Q: Which surface of the target does the binder cover? The target is a DUF3313 domain-containing protein from a Pseudomonadota bacterium, possibly just one domain of it, and the binder is a 75-residue minibinder.

Target: MRFVLAAASLAALAFAQTASAQSVTLAPVSFAPEFQARVDNDIGADQGDVLRARVQRAIGAALARRGASVVAGAPVTIEVDVVNAVPNRVTVQQLRSRYTLDAGPTVQLGGADLHAVLRGSNGTTLAEVVYRRYDYDFTDIVGPPAMWTSADRTIARFAERVADAYVAQTGAR

Starting binder: EKTLEELFDELKEEDPEQLEALKKIKNEKAKREMAEAILRGEIKKAEPMKSDNPNFVAFEYNDGTLMIFPSPPPQ

This is the structural model for those sequences.
Amino acid sequence: MRFVLAAASLAALAFAQTASAQSVTLAPVSFAPEFQARVDNDIGADQGDVLRARVQRAIGAALARRGASVVAGAPVTIEVDVVNAVPNRVTVQQLRSRYTLDAGPTVQLGGADLHAVLRGSNGTTLAEVVYRRYDYDFTDIVGPPAMWTSADRTIARFAERVADAYVAQTGAR
Amino acid sequence: EKTLEELFDELKEEDPEQLEALKKIKNEKAKREMAEAILRGEIKKAEPMKSDNPNFVAFEYNDGTLMIFPSPPPQ
């Protein structure tokens, strides 16, 4: 980066960079084999892509709140596996293949089962985080849900714990 | 800021079983972070692990999250 004319902005960025000199790599989110099969054959690949993006975004945000940046090639890599997820609405692929359901009013219990491993540069396991939460009944769903509302709730809580596990490895506070 | 020794002294009184699990964490920074989480009341007081893997120790947060750390075996 060449010199910057805005000294005040540069000083603020430099101070923040110094306080959070923490970089972490986030591997592409994977699906457990059984869940991958459900994505391919039932839920739909488009919704699998949406779900991966939601997990990545949540973890990135949780890390950012703790002063860590997601970059390629960092010494610590976070590996995330979606063991299972259930949407709160019937997907387009499900409607085409199994049911002629009214897509608008149909709501179902949702959630997710998520597993992360934090790995060092030599591939050793530094920590693991496991979180599984599903709606118990419809009182767990507040208002009309979107496709992944309940899974997002599980993902958000999981992402906070993944970021906590990362901070525990690096000592960033 | 409290030292790790001061945190251990508090844990000895508050939750000696969790203190023993905490001592199994290999990484000293992770040990400190978890000590603070326990003292903040964020960790369930039940046994820290349902499935026993001797190379790891696990902690269950009150929200149901499991956080698992390497625990070096005696070698």

A: It covers a strand, around target Leu126 to Tyr131, and the neighbouring helix, from Arg157 to Thr170. The binder's third strand pairs with that strand through backbone hydrogen bonds, while its third helix meets the end of the target helix. Every structure and effect described here is a prediction, with no binding measurements behind it.

Q: What does the candidate E36R/F56L do?

A: The modelled interface is essentially unchanged, so the start remains the running best. Binder position 36, in the third helix, makes no lasting contact as glutamate or arginine. In the second strand, Phe56 rests on target Thr125, whereas the smaller leucine only grazes target Glu128.

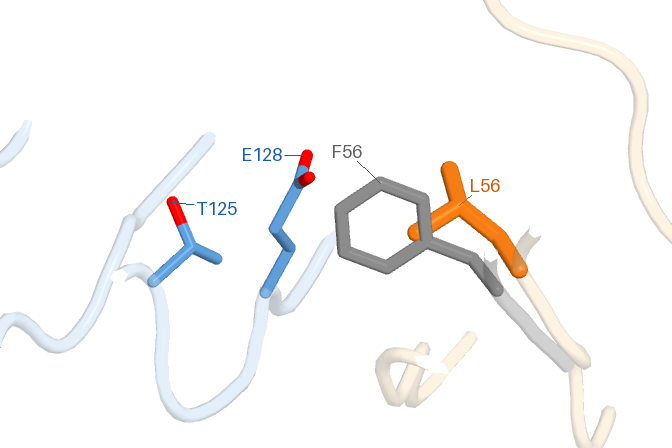
F56L beside target Thr125 and Glu128, with the old side chain gray, the new one orange and target residues blue, as in all close-ups. The close-ups each come from a single predicted structure, whose polar contacts are dashed; the discussion ignores those that don't recur across predictions.

Q: What about L66A, in the binder's third strand?

A: It is predicted to impair binding. Leu66 shares a backbone hydrogen bond with target Val130 and lies against it. With alanine the binder docks differently, bonding to the backbone of target Val90 instead. The leucine side chain may help select which stretch of target the strand pairs with.

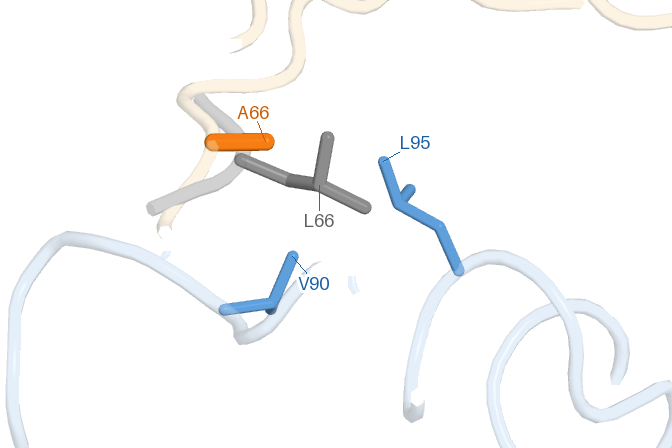
L66A with target Val90 and Leu95, the old binder superimposed on the new pose.

Q: How does E36K/L66D/M67F fare?

A: The modelled interface deteriorates sharply, and no reliable placement emerges. Binder Glu36 has no steady partner, but Leu66 sits on target Val130, and Met67 lies against target Arg161, Asp164 and Ala165. A charge beside valine or a rigid ring against the helix could be costly, though the effects cannot be separated.

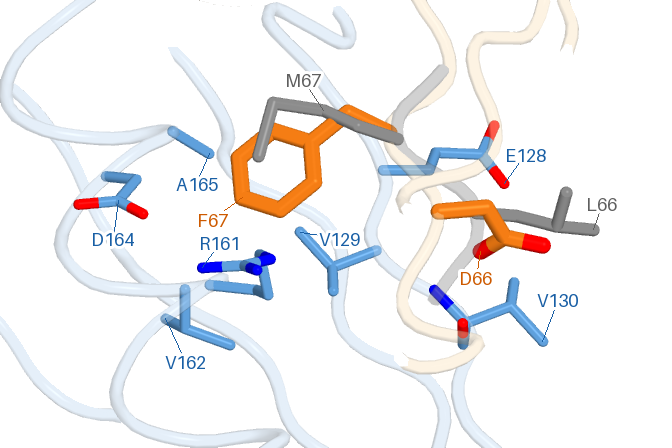
M67F and L66D on the earlier pose, near target Val130, Arg161, Asp164 and Ala165.

Q: And M67I alone?

A: This brings a large predicted loss, with no dependable pose. The binder's flexible methionine reaches target Arg161, Asp164 and Ala165. Isoleucine is also hydrophobic but branches close to the backbone, which may fit poorly among this design's surrounding residues.

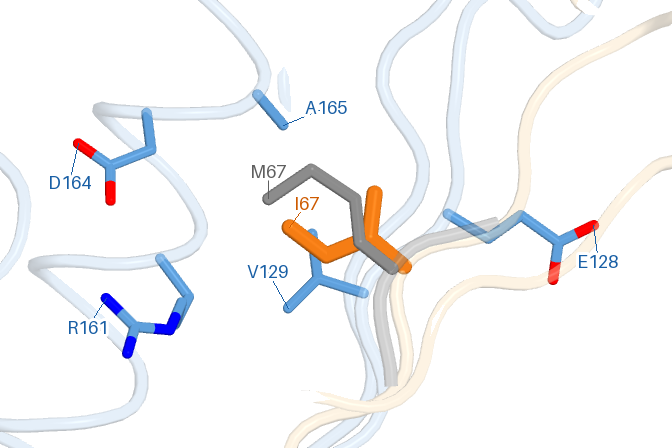
M67I near target Arg161, Asp164 and Ala165.

Q: What happens with D63F?

A: It is predicted to destabilize the complex severely, leaving the binder's position uncertain. Asp63, in the loop between the binder's second and third strands, touches target Arg157 and forms a salt bridge with Arg161. Phenylalanine cannot supply the negative charge that probably suits this basic patch.

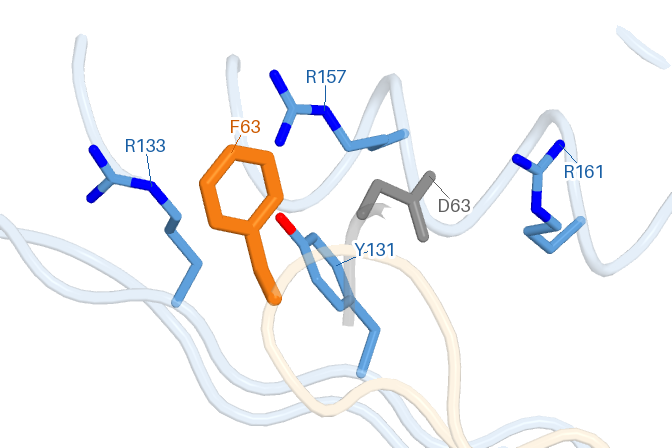
D63F on the earlier pose, near target Tyr131, Arg157 and Arg161.

Q: What is the outcome of D63G/L66F?

A: Binding is predicted to suffer greatly, and no clear docking is found. Glycine removes the binder's acidic partner for target Arg161, while phenylalanine puts a bulkier group where Leu66 meets target Val130. Either could be responsible.

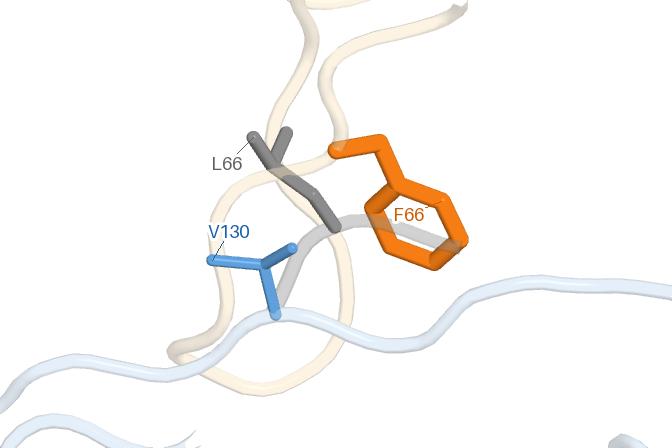
L66F on the earlier pose, beside target Val130.

Q: How does E33L/Y61Q/F69Y compare?

A: It gives a large predicted loss and no trustworthy arrangement. Binder Glu33, in the third helix, touches target Ala168 and pairs with the charge of Arg173. In the binder's strands, Tyr61 lies on target Arg161 and Phe69 on Ala127. The mutations remove a charge, remove a ring and add a hydroxyl near a nonpolar residue, so no single cause stands out.

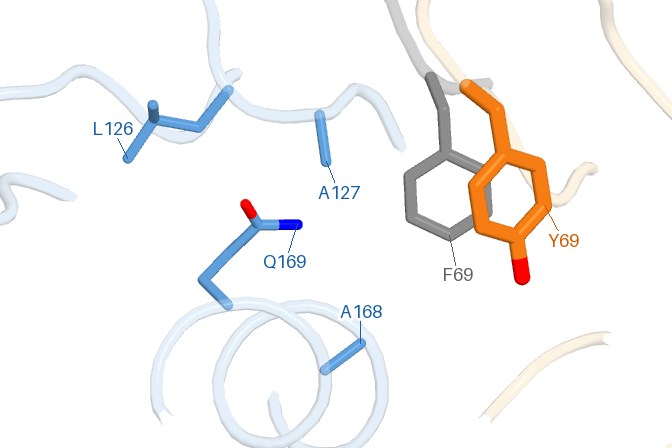
F69Y on the earlier pose, near target Ala127 and Ala168.

Q: What does Y61F do?

A: The modelled interface improves, and this candidate becomes the running best. The ring in the binder's second strand still lies against target Arg161, now without its hydroxyl, while binder Glu33 loses its salt bridge to target Arg173. These contacts do not explain the gain, but they suggest that the hydroxyl is dispensable.

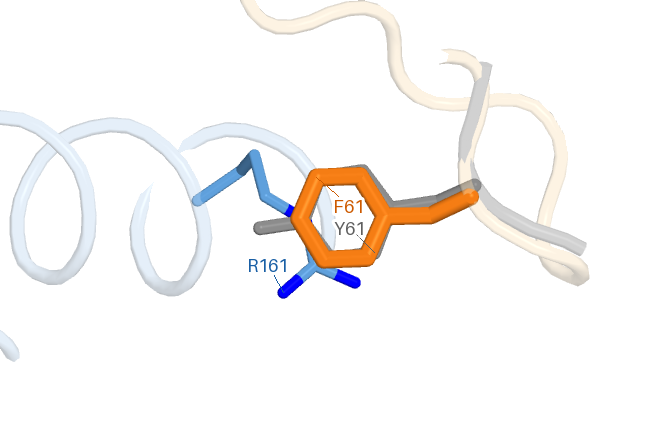
Y61F beside target Arg161.

Q: With Phe61 in place, what about F61V/L66I/F69D?

A: The modelled interface deteriorates badly, with no convincing pose. The binder gives up the rings that cover target Arg161 and Ala127, and its side chain on Val130 changes shape. Lost packing and a charge beside alanine are plausible causes, though neither is isolated.

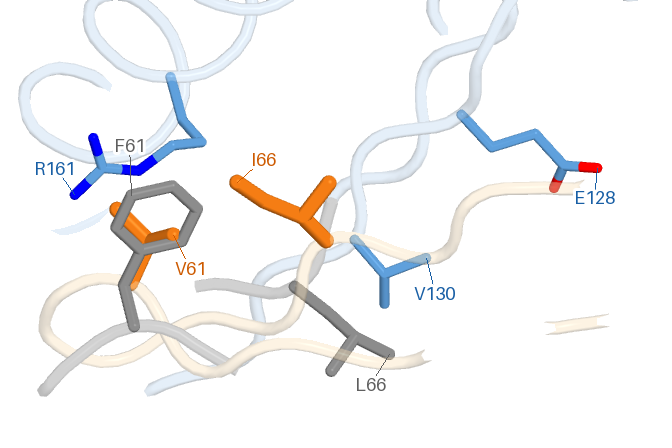
L66I and F61V on the earlier pose, near target Val130 and Arg161.

Q: And M67D?

A: It is predicted to impair binding heavily, and the binder finds no definite site. Aspartate might seem a partner for target Arg161, but Met67 also contacts Asp164 and Ala165. A short acid probably loses that packing and may be repelled by Asp164.

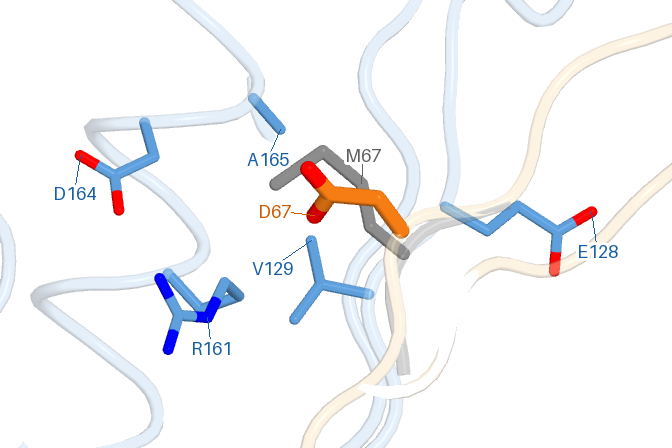
M67D on the earlier pose, near target Arg161, Asp164 and Ala165.

Q: What comes of F61D/D63W/T65E?

A: A large predicted loss follows, without a reliable pose. In the running best, all three binder residues engage target Arg161: Phe61 by packing, Asp63 by a salt bridge and Thr65, in the third strand, by packing and a hydrogen bond. Asp63 and Thr65 also contact target Tyr131. The candidate is more acidic here, which suggests that charge alone cannot replace this arrangement.

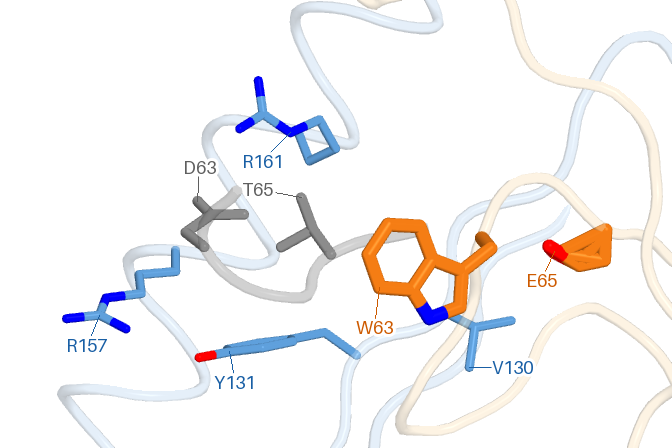
T65E and D63W on the earlier pose, near target Tyr131, Arg157 and Arg161.

Q: What does L66A do alongside Phe61?

A: It is predicted to destabilize the complex. As before, the binder shifts, trading Leu66's packing and backbone bond at target Val130 for a backbone bond to Val90. Phe61 is apparently not enough to hold the original pose.

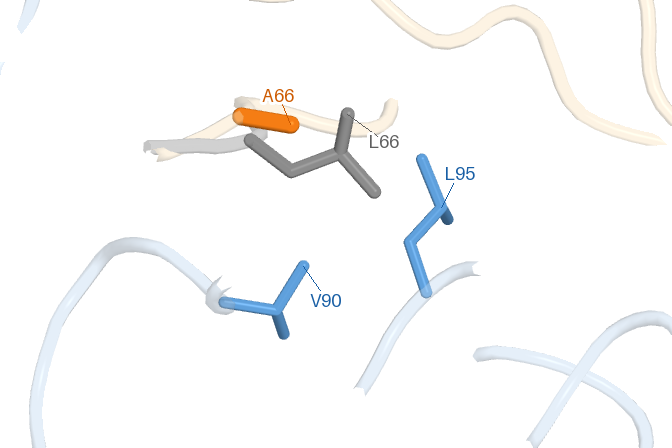
L66A with target Val90 and Leu95, the old binder overlaid on the new pose.

Q: How about F56V/F61A?

A: The modelled interface deteriorates greatly, and the docking becomes uncertain. Both rings in the binder's second strand give way to small side chains, which probably cover target Thr125 and Arg161 less well. Since leucine was tolerated at 56, suspicion leans toward Ala61, but valine is not tested alone.

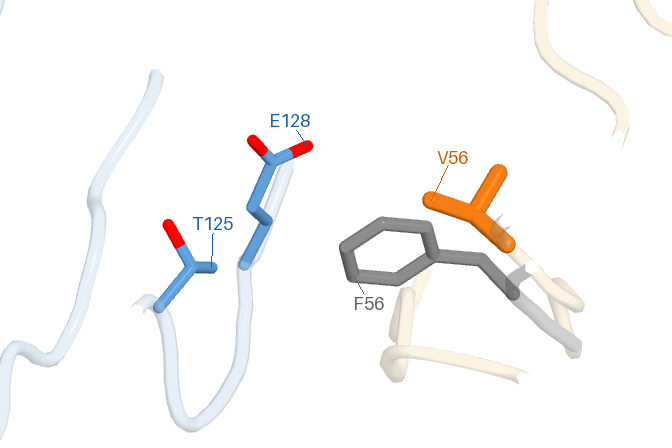
F56V near target Thr125 and Glu128.

Q: What is the result of M67I/I68L/S71A?

A: It is predicted to improve binding, and all three mutations join the running best. Binder Ile67 contacts target Arg161 and Ala165 but not Asp164. Leu68 keeps the backbone bond and packing that isoleucine made with target Glu128, and loop position 71 stays without a steady contact. Binder Phe69 now reaches target Ala168, while binder Ala30 loses its packing there.

M67I alone fared very badly in the starting design, so its effect seems to depend on context. Phe61, Leu68 or Ala71 may help accommodate it, but none can be singled out.

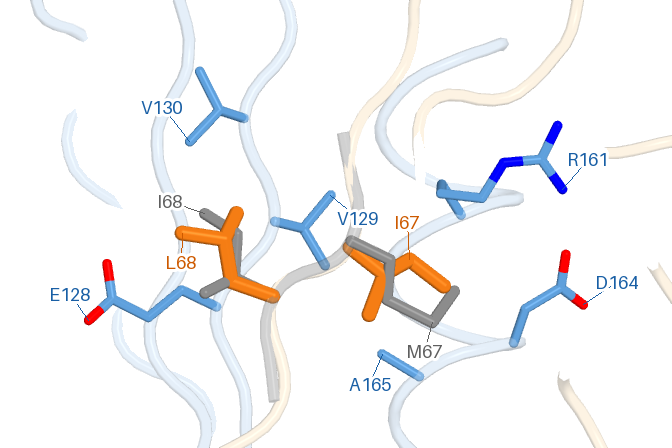
M67I and I68L near target Glu128, Arg161 and Ala165.

Q: What about D63V/F69L?

A: This is predicted to destabilize the complex strongly, with no credible placement. Binder Asp63 forms a salt bridge with target Arg161 and a hydrogen bond involving the backbone at target Tyr131, while Phe69 spans target Ala127 and Ala168. Valine cannot form the salt bridge, and leucine may be too small to cover both alanines.

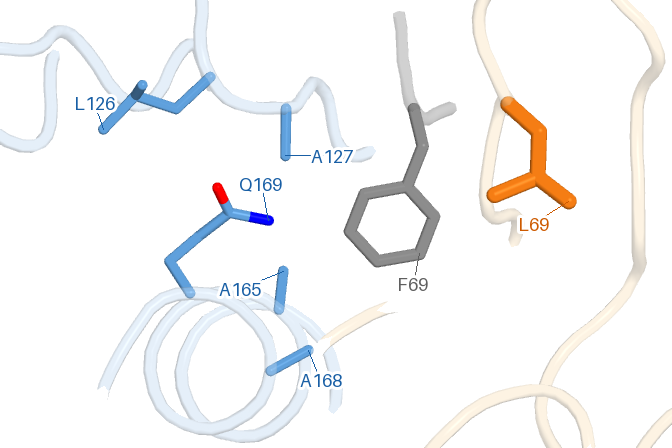
F69L on the earlier pose, near target Ala127 and Ala168.

Q: How does E33F/P54M fare?

A: It yields a predicted gain and becomes the running best. Binder Glu33 touches only target Ala168, whereas phenylalanine spreads over Asp164, Val167 and Ala168. In the second strand, Met54 reaches target Thr125, where proline had no steady contact. Added nonpolar coverage probably helps, though the credit cannot be divided. Elsewhere, binder Ala30 and Asp63 gain packing on target Ala168 and Arg157 respectively, and Leu66 stops packing on Val130.

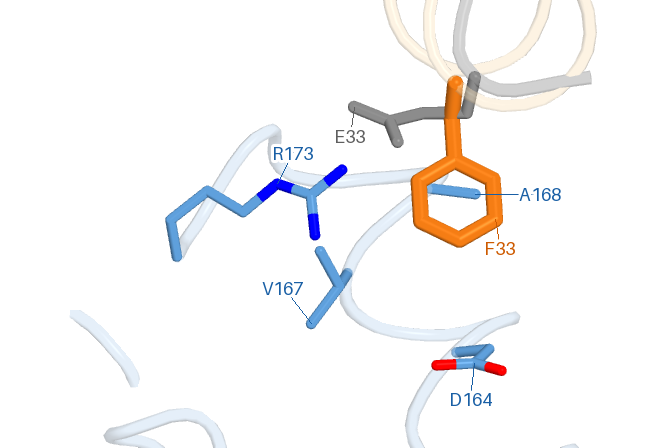
E33F near target Asp164, Val167, Ala168 and Arg173.

Q: And A37K/L66A?

A: Predicted binding is about level, so the running best stands. In the binder's third helix, Ala37 has no steady contact, and lysine merely brushes target Asp164. Ala66 keeps the backbone bond to target Val130 this time. Leu66 had already stopped packing there, and the rest of the interface may now hold the pose without it, although Lys37 could contribute.

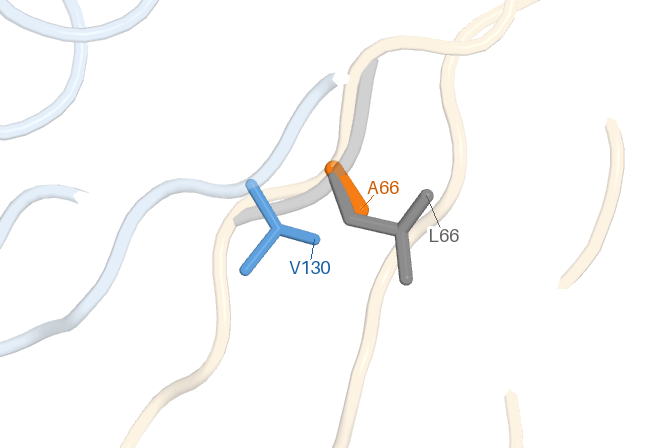
L66A beside target Val130.

Q: Which design is best overall?

A: The one carrying E33F/P54M/Y61F/M67I/I68L/S71A. Its modelled interface is far better than the starting one, and is predicted with confidence.

Final binder: EKTLEELFDELKEEDPEQLEALKKIKNEKAKRFMAEAILRGEIKKAEPMKSDNMNFVAFEFNDGTLILFPAPPPQ

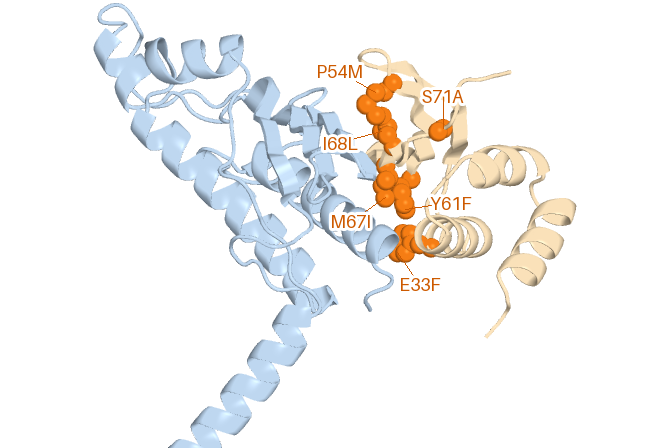
The whole final complex, with the target pale blue, the binder pale orange and side chains that differ from the start as orange spheres.

Q: What does this target want from a binder?

A: The predictions favor a strand that pairs with target Glu128 and Val130 through the backbone of binder positions 68 and 66. Leucine is the safer choice at 66, since alanine is tolerated only in the most developed design. Position 67 suits a hydrophobic side chain against the target helix, either methionine or, with suitable neighbours, isoleucine.

Around target Arg161, they favor Phe61 for packing, Asp63 for a salt bridge and Thr65 for a hydrogen bond. Nonpolar side chains suit the remaining surface: binder Phe69 over target Ala127 and Ala168, Phe33 over Val167 and Ala168, and Met54 and Phe56 by Thr125. Binder Asn27, Lys29 and Ala30 add hydrogen bonds at the end of the target helix.

The predictions argue against replacing Asp63 or putting an acid at 67. Removing the ring at 61 or changing Phe69 also looks risky, though that evidence comes only from combined mutations.